# Mutating a minibinder against a bacterial transcriptional repressor

The target is a bacterial transcriptional repressor, or possibly one domain of it: MTVATKLRTTVQRSTILEEVRRSHDHPTAEEVHRRVRRTVSNVSLGTVYRNLAVLDRAGEIRQIHLMGEPARFDGEVQPHHHVRCSRCGRVEDVAASIGARLTEEAAAATGYRIDEHRIEFTGLCPTCRRRGGS

The starting binder has this sequence: SGKFSEEDKKEFLDEVEIVVKFMKKQGLFDPDEIEKDFKNSFPELLEEFKDDFEELVEKLANQ

Predicted starting complex, target first:
């Protein structure tokens, strides 16, 4: 790998990482691409996907899978949950302590050793609740 | 030639594997789009290791 190729790749990857980490709205790859292009004008969406894949594999970001939605990316890699607004699609963090007993209860009920779980919350964000007259 | 070391080859193919597995997990696996991105990003490495690239992508596609 040439020195110029290594330098360009490092700048692209670090810019993408910083963008994901500062974006508390859990962006999609297209949103990351749009935001990163402000700094790295010629980056392609394919390059953004590749760097997100490498960053996720390295544990520097996490991928969020929400049913029926494009994957979103989270700069917070410590375990926690997410909530999605079913009206506007906004995704926010939910503290890991919420639902902490569910794994223990499921293990007790089934006799399984439970190695992982995923909790996804959906509902209406405060803004959409106000618009819906509730 | 002596342009690329065995470490360069390993790093290149490791990144290919990471990307292919990631895109398959997303349901977005497209070998032609992946090759296009690697050609744009690593044109000399892809040219040098094209047979290895194609073999790895095909192998992973069949898993």
């Amino acid at each position: 790998m040439t020195v110029a190729t290594k330098l360009r790749t490092t700048v692209q990857r670090s810019t993408i990482l910083e963008e994901v980490r500062r974006s508390h709205d859990h962006p999609t790859a297209e949103e990351v691409h749009r935001r990163v292009r402000r700094t790295v004008s010629n980056v392609s969406l394919g390059t953004v996907y590749r760097n997100l894949a490498v960053l996720d594999r390295a544990g520097e970001i996490r991928q969020i899978h929400l049913m029926g939605e494009p994957a979103r990316f989270d700069g917070e890699v410590q375990p926690h949950h997410h909530v999605r607004c079913s009206r506007c699609g906004r995704v926010e963090d939910v503290a890991a302590s919420i639902g902490a007993r569910l794994t223990e209860e499921a293990a007790a009920a089934t006799g399984y050793r439970i190695d992982e779980h995923r909790i996804e919350f959906t509902g209406l964000c405060p803004t959409c609740r106000r618009r819906g007259g509730s | 030639s002596g342009k690329f070391s065995e470490e360069d080859k390993k790093e290149f193919l490791d990144e290919v594997e990471i990307v292919v597995k990631f895109m398959k997990k997303q349901g977005l696996f497209d070998p032609d789009e992946i090759e296009k991105d690697f050609k744009n990003s690593f044109p000399e490495l892809l040219e040098e290791f094209k047979d290895d690239f194609e073999e790895l992508v095909e192998k992973l596609a069949n898993q």

Every structure and effect described here is a computed prediction, and none has been measured in a binding experiment.

## The binder's first and second helices

What happens when the binder takes the mutation D to F at position 37? This step is expected to hurt badly. D37, in helix 2, rests against the target's G46, hydrogen bonds to the backbone and side chain of T47, and forms a salt bridge with R50. With F37, the complex can no longer be modelled with confidence. A phenyl ring has no charge or polar atoms to offer these partners, which probably explains the loss. The starting design remains the incumbent, the best design so far.

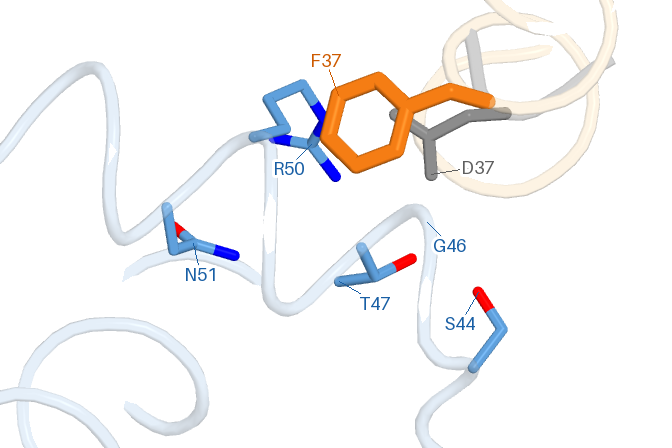
D to F at binder position 37, laid onto the earlier pose near the target's G46, T47 and R50, with the old side chain gray, the new one orange and target residues blue. The close-ups each come from a single predicted structure, whose polar contacts are dashed; the text counts only contacts that most of the models share.

How does the binder fare with E to K at position 15 and E to P at position 44? The pair is expected to hurt severely and is dropped. E15, in helix 1, forms salt bridges with the target's R13 and R50 and lies against R50 and V54, while E44, in helix 3, only grazes the target's T2. The variant has no reliable pose. Lysine would put a positive charge beside the arginines, and proline could disturb helix 3, so either mutation may be responsible.

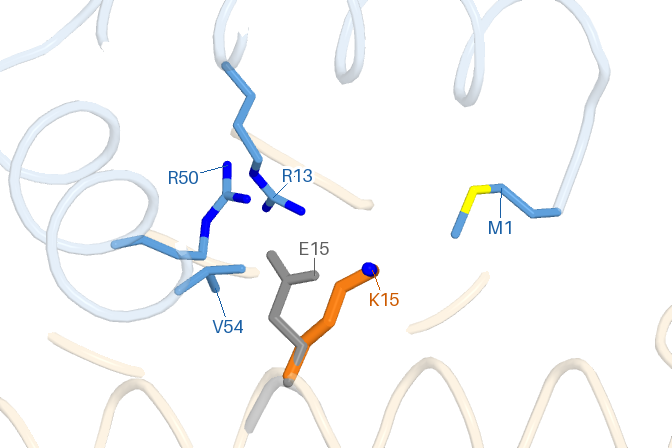
E to K at binder position 15, laid onto the earlier pose near the target's R13, R50 and V54.

What about Q to T at position 26? It is expected to hurt, so the incumbent stays. Q26, in helix 1, hydrogen bonds to Q63 on a strand of the target, and with T26 the binder's placement becomes uncertain. Threonine is polar too, but it lacks an amide and branches close to the backbone, so it may reach Q63 poorly or sit less comfortably in the helix.

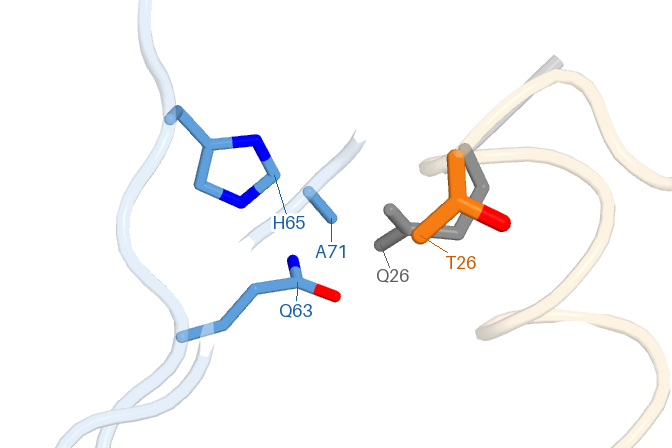
Q to T at binder position 26, with the target's Q63, H65 and A71.

## Helix 3, helix 2 and the loop before it

What does E to D at position 58 do? This mutation is expected to help, and the variant becomes the incumbent. Neither side chain at this helix 3 position keeps up any contact with the target. Elsewhere, the binder's D37 gains packing against the target's R50, while its D8 loses both packing and a backbone hydrogen bond with the target's M1. These shifts give no clear reason for the gain.

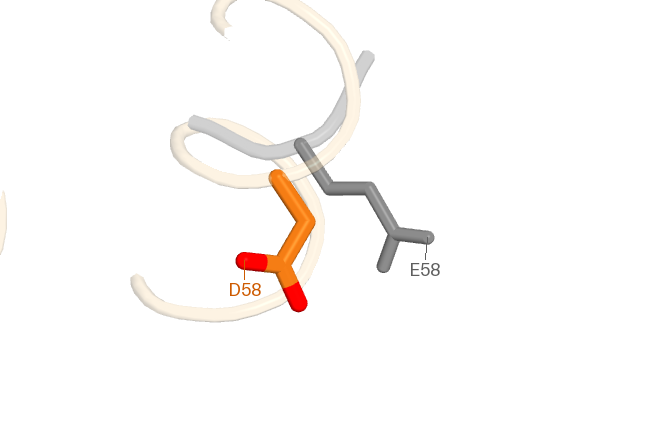
E to D at binder position 58, with no target residue near enough to draw.

How does S to N at position 41 compare? The step is expected to hurt and is not kept. S41, in helix 2, hydrogen bonds to the target's R50 and, through its own backbone, to R8. N41 bonds to the target's Q12 and T47 instead, and the binder's D37 loses its bond to the T47 backbone. In this design, the larger amide may unsettle the polar network around its neighbor.

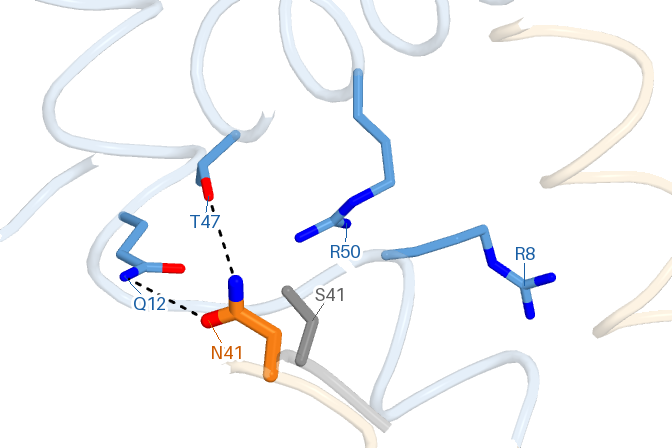
S to N at binder position 41, with the target's R8, Q12, T47 and R50.

What follows from E to M at position 15 together with N to F at position 40? These mutations are expected to hurt greatly, and both are discarded. E15 had been paired with the target's R13 and R50, whereas N40, in helix 2, only brushed R8. No trustworthy pose emerges for the variant. Methionine could still pack against the target's V54 but cannot form salt bridges. Both variants that remove E15 fare poorly, which suggests its charge matters, although each carries a second mutation that could share the blame.

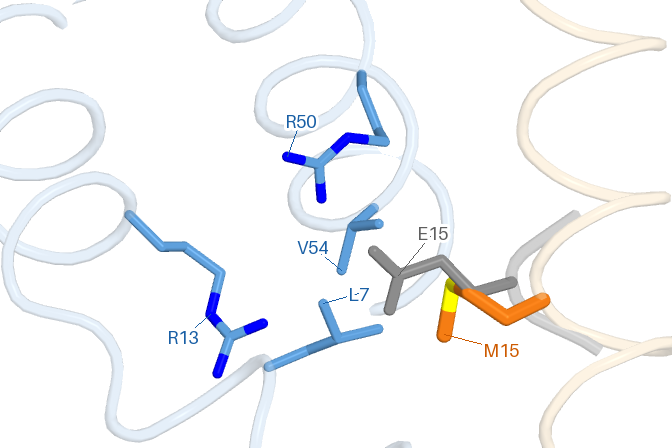
E to M at binder position 15, with the target's R13, R50 and V54.

What is the effect of L to K at position 28? It is expected to hurt a great deal, leaving the incumbent in place. L28, in the loop between helices 1 and 2, lies against the target's Y49. K28 does so too, and the binder's F22 even adds contact with the target's L52. Lysine brings a charge to a previously nonpolar contact, but the contacts themselves do not account for so large a drop.

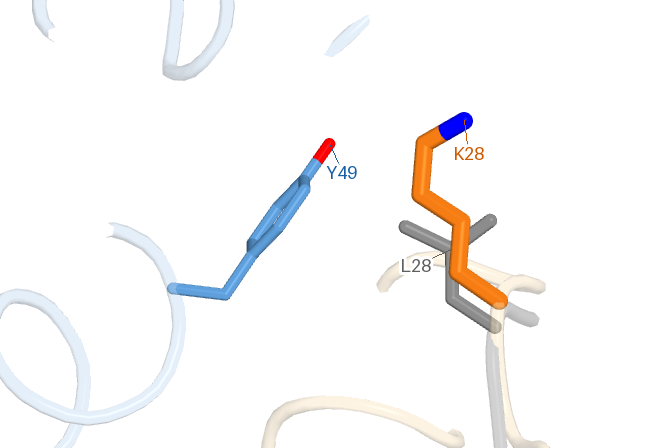
L to K at binder position 28, beside the target's Y49.

And P to A at position 31? This one is expected to help and is carried forward. The position lies in helix 2 and has no lasting contact with the target before or after, although the binder's D8 recovers its hydrogen bond to the backbone of the target's M1. Alanine frees the backbone from the constraint of proline's ring, so the benefit may come from how the binder folds.

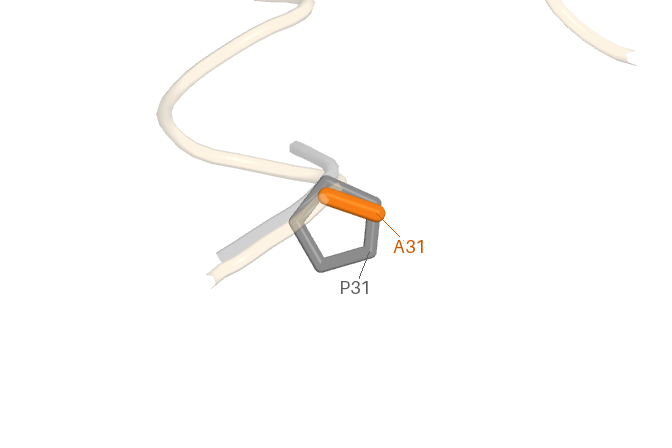
P to A at binder position 31, with no target residue within drawing range.

## Around the target's Y49 and T47

What comes of V to F at position 19 with K to E at position 25? Together they are expected to help, and both enter the incumbent. In helix 1, V19 touched only the target's R50. F19 packs against Y49 as well as R50, and the binder's F22 now also reaches Y49. Farther along the helix, E25 skims the target's Q63 and H65 just as K25 did. Fuller aromatic packing around the tyrosine is a plausible cause, but the charge reversal at position 25 arrives in the same step, so neither mutation can claim the gain alone.

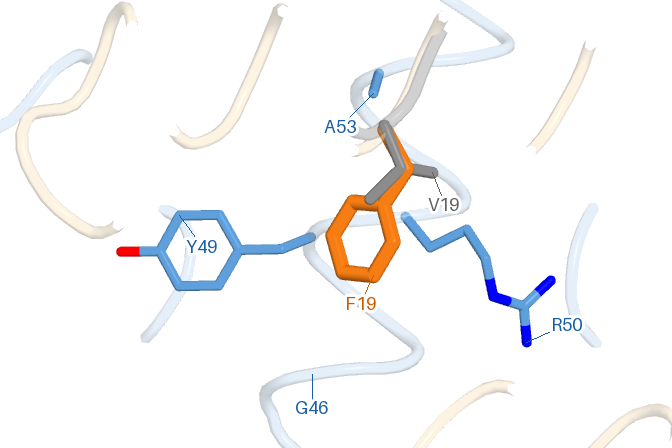
V to F at binder position 19, with the target's G46, Y49, R50 and A53.

What does S to N at position 41 do in this new incumbent? It is expected to make little difference, and serine is retained. As before, asparagine trades the bonds to the target's R8 and R50 for bonds to Q12 and T47. This time, however, the binder's D37 keeps its hold on the T47 backbone. That may be why the same mutation is now tolerated, and it suggests that the cost of a swap depends on the surrounding design.

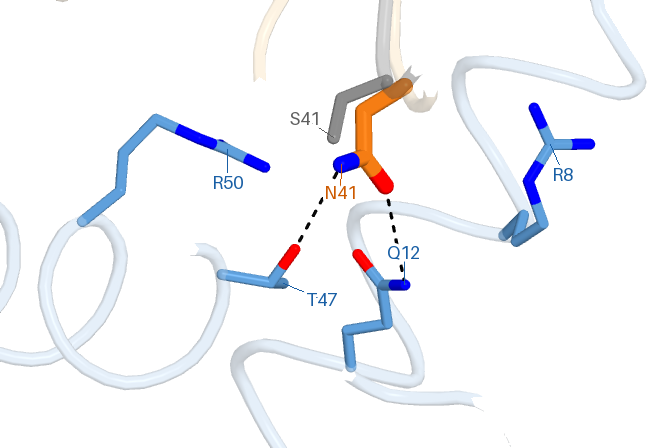
S to N at binder position 41, shown among the target's R8, Q12, T47 and R50.

How does L to K at position 28 fare in the same setting? The step is expected to be roughly neutral, and leucine stays. Both residues pack against the target's Y49, which lysine can do with the hydrocarbon part of its side chain. With the binder's F19 and F22 now also on that ring, position 28 may matter less than it did. This is only an inference, since positions 25 and 31 have changed in the meantime too.

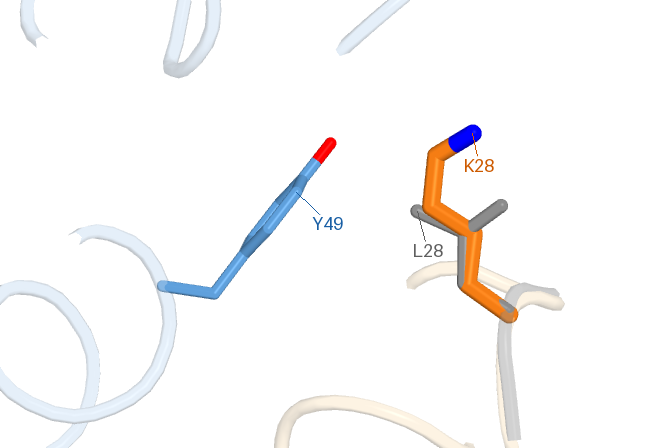
L to K at binder position 28, next to the target's Y49.

What about S to Y at position 41? The mutation is expected to hurt sharply and is set aside. Y41 packs against the target's R8, Q12 and T47 and hydrogen bonds to Q12, and the binder's E11 gains a salt bridge with the target's K6. Serine's hydrogen bonds to R8 and R50 are gone, but asparagine gives those up at little cost in this same design. Bulk is therefore the likelier problem: the ring may crowd this polar corner, despite the new contacts it makes.

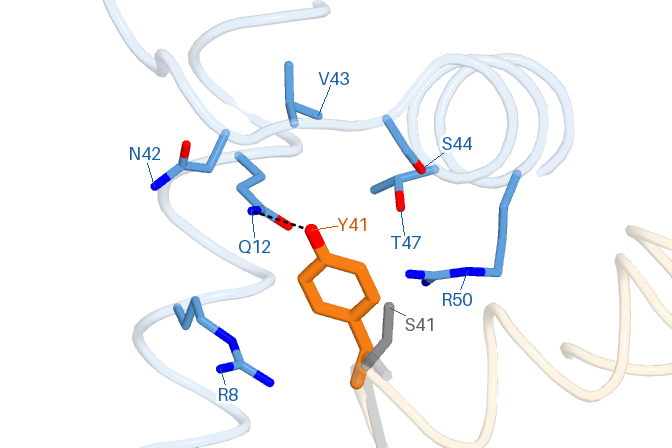
S to Y at binder position 41, with target residues including R8, Q12, T47 and R50.

## The binder's third and first helices

What does E to A at position 55 change? It is expected neither to help nor to hurt appreciably, so the incumbent stands. This helix 3 position makes no sustained contact with the target as glutamate or as alanine, and removing its charge appears to leave the interface as it was.

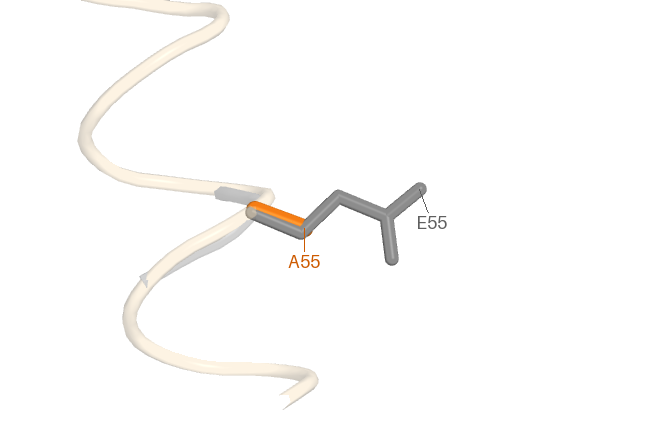
E to A at binder position 55, with no target residue close enough to show.

How does Q to N at position 26 turn out? The expected effect is negligible, and glutamine is kept. N26 is shorter than Q26, yet it preserves the hydrogen bond to the target's Q63. Set beside the threonine result, this suggests that an amide matters more here than side chain length, though the two mutations were made in different incumbents.

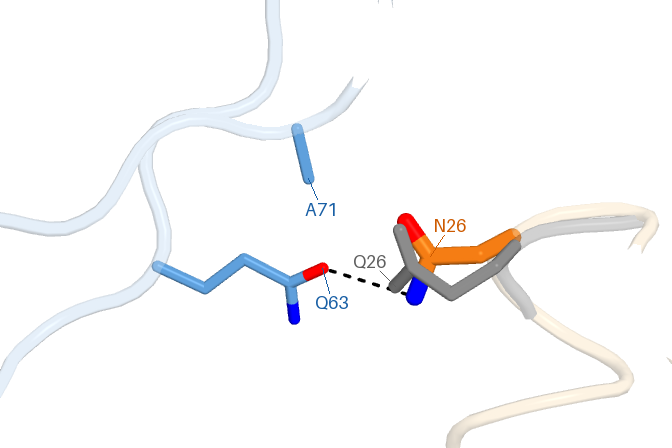
Q to N at binder position 26, with the target's Q63 and A71.

What happens with D to E at position 8? Predicted binding is essentially unchanged, and the mutation is not adopted. In the present incumbent, D8 in helix 1 makes only glancing contact with the target's M1, and E8 does no more. The longer side chain keeps the same charge and finds no new partner.

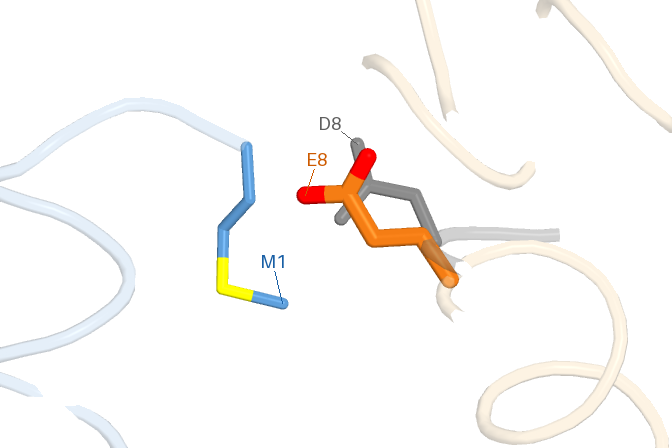
D to E at binder position 8, near the target's M1.

And E to D at position 25? This step is expected to leave things much as they are, so glutamate remains. E25 only skims the target's Q63 and H65, and the shorter D25 has no persistent contact at all. That light touch seems to contribute little, although the swap keeps the negative charge and so does not test its value.

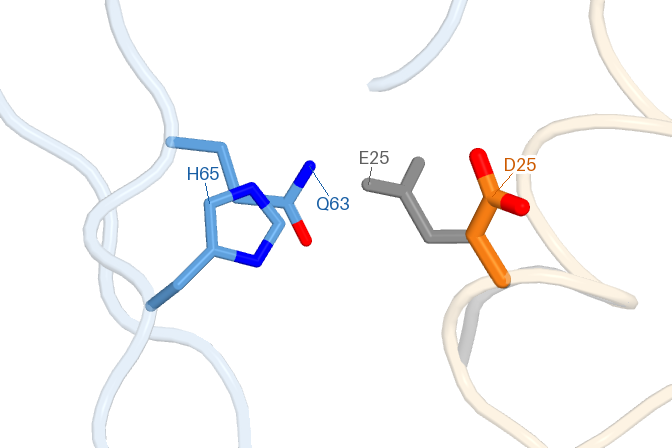
E to D at binder position 25, with the target's Q63 and H65.

## The whole interface

The best design overall combines E to D at position 58, P to A at position 31, V to F at position 19 and K to E at position 25. It is predicted to bind far better than the starting design, and its interface is modelled with confidence.

Its sequence is: SGKFSEEDKKEFLDEVEIFVKFMKEQGLFDADEIEKDFKNSFPELLEEFKDDFEELVDKLANQ

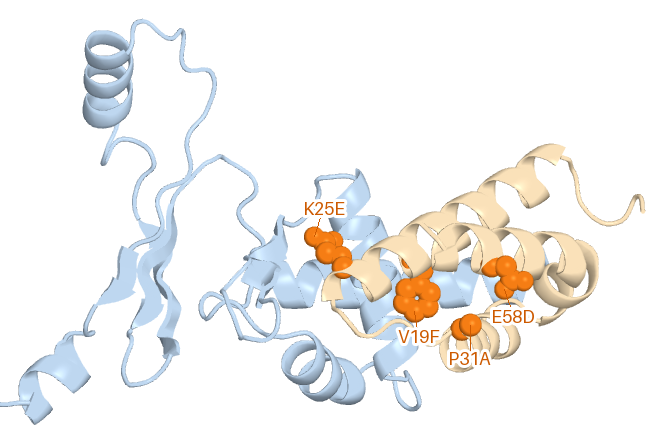
The final complex, with the target pale blue, the binder pale orange and the side chains that differ from the start as orange spheres.

The predictions favor a binder that surrounds the target's R50 with both charge and packing. Acidic side chains suit binder position 15, which pairs with the target's R13 and R50, and position 37, which holds T47 and R50. The binder's F19, F38 and F42 lie against that same arginine. Position 41 prefers a small polar residue, with serine the most dependable of those tried.

Beside this polar cluster, the predictions favor nonpolar cover for the target's Y49, supplied by the binder's F19, F22, M23 and L28. The binder's I18 and F22 extend the packing over the target's A53, V54, R57 and F73, and an amide at position 26 meets Q63. The binder's F4, F42 and L45 gather around the target's M1, although no step tests them.

The changes to avoid, on these predictions, are a bulky aromatic ring at position 37 or 41, threonine at position 26 and, probably, loss of the acid at position 15. Asparagine at position 41 and lysine at position 28 are tolerated in one setting and costly in another, with no gain in either. Positions away from the target also deserve attention, since aspartate at position 58 and alanine at position 31 are each expected to help without a direct contact.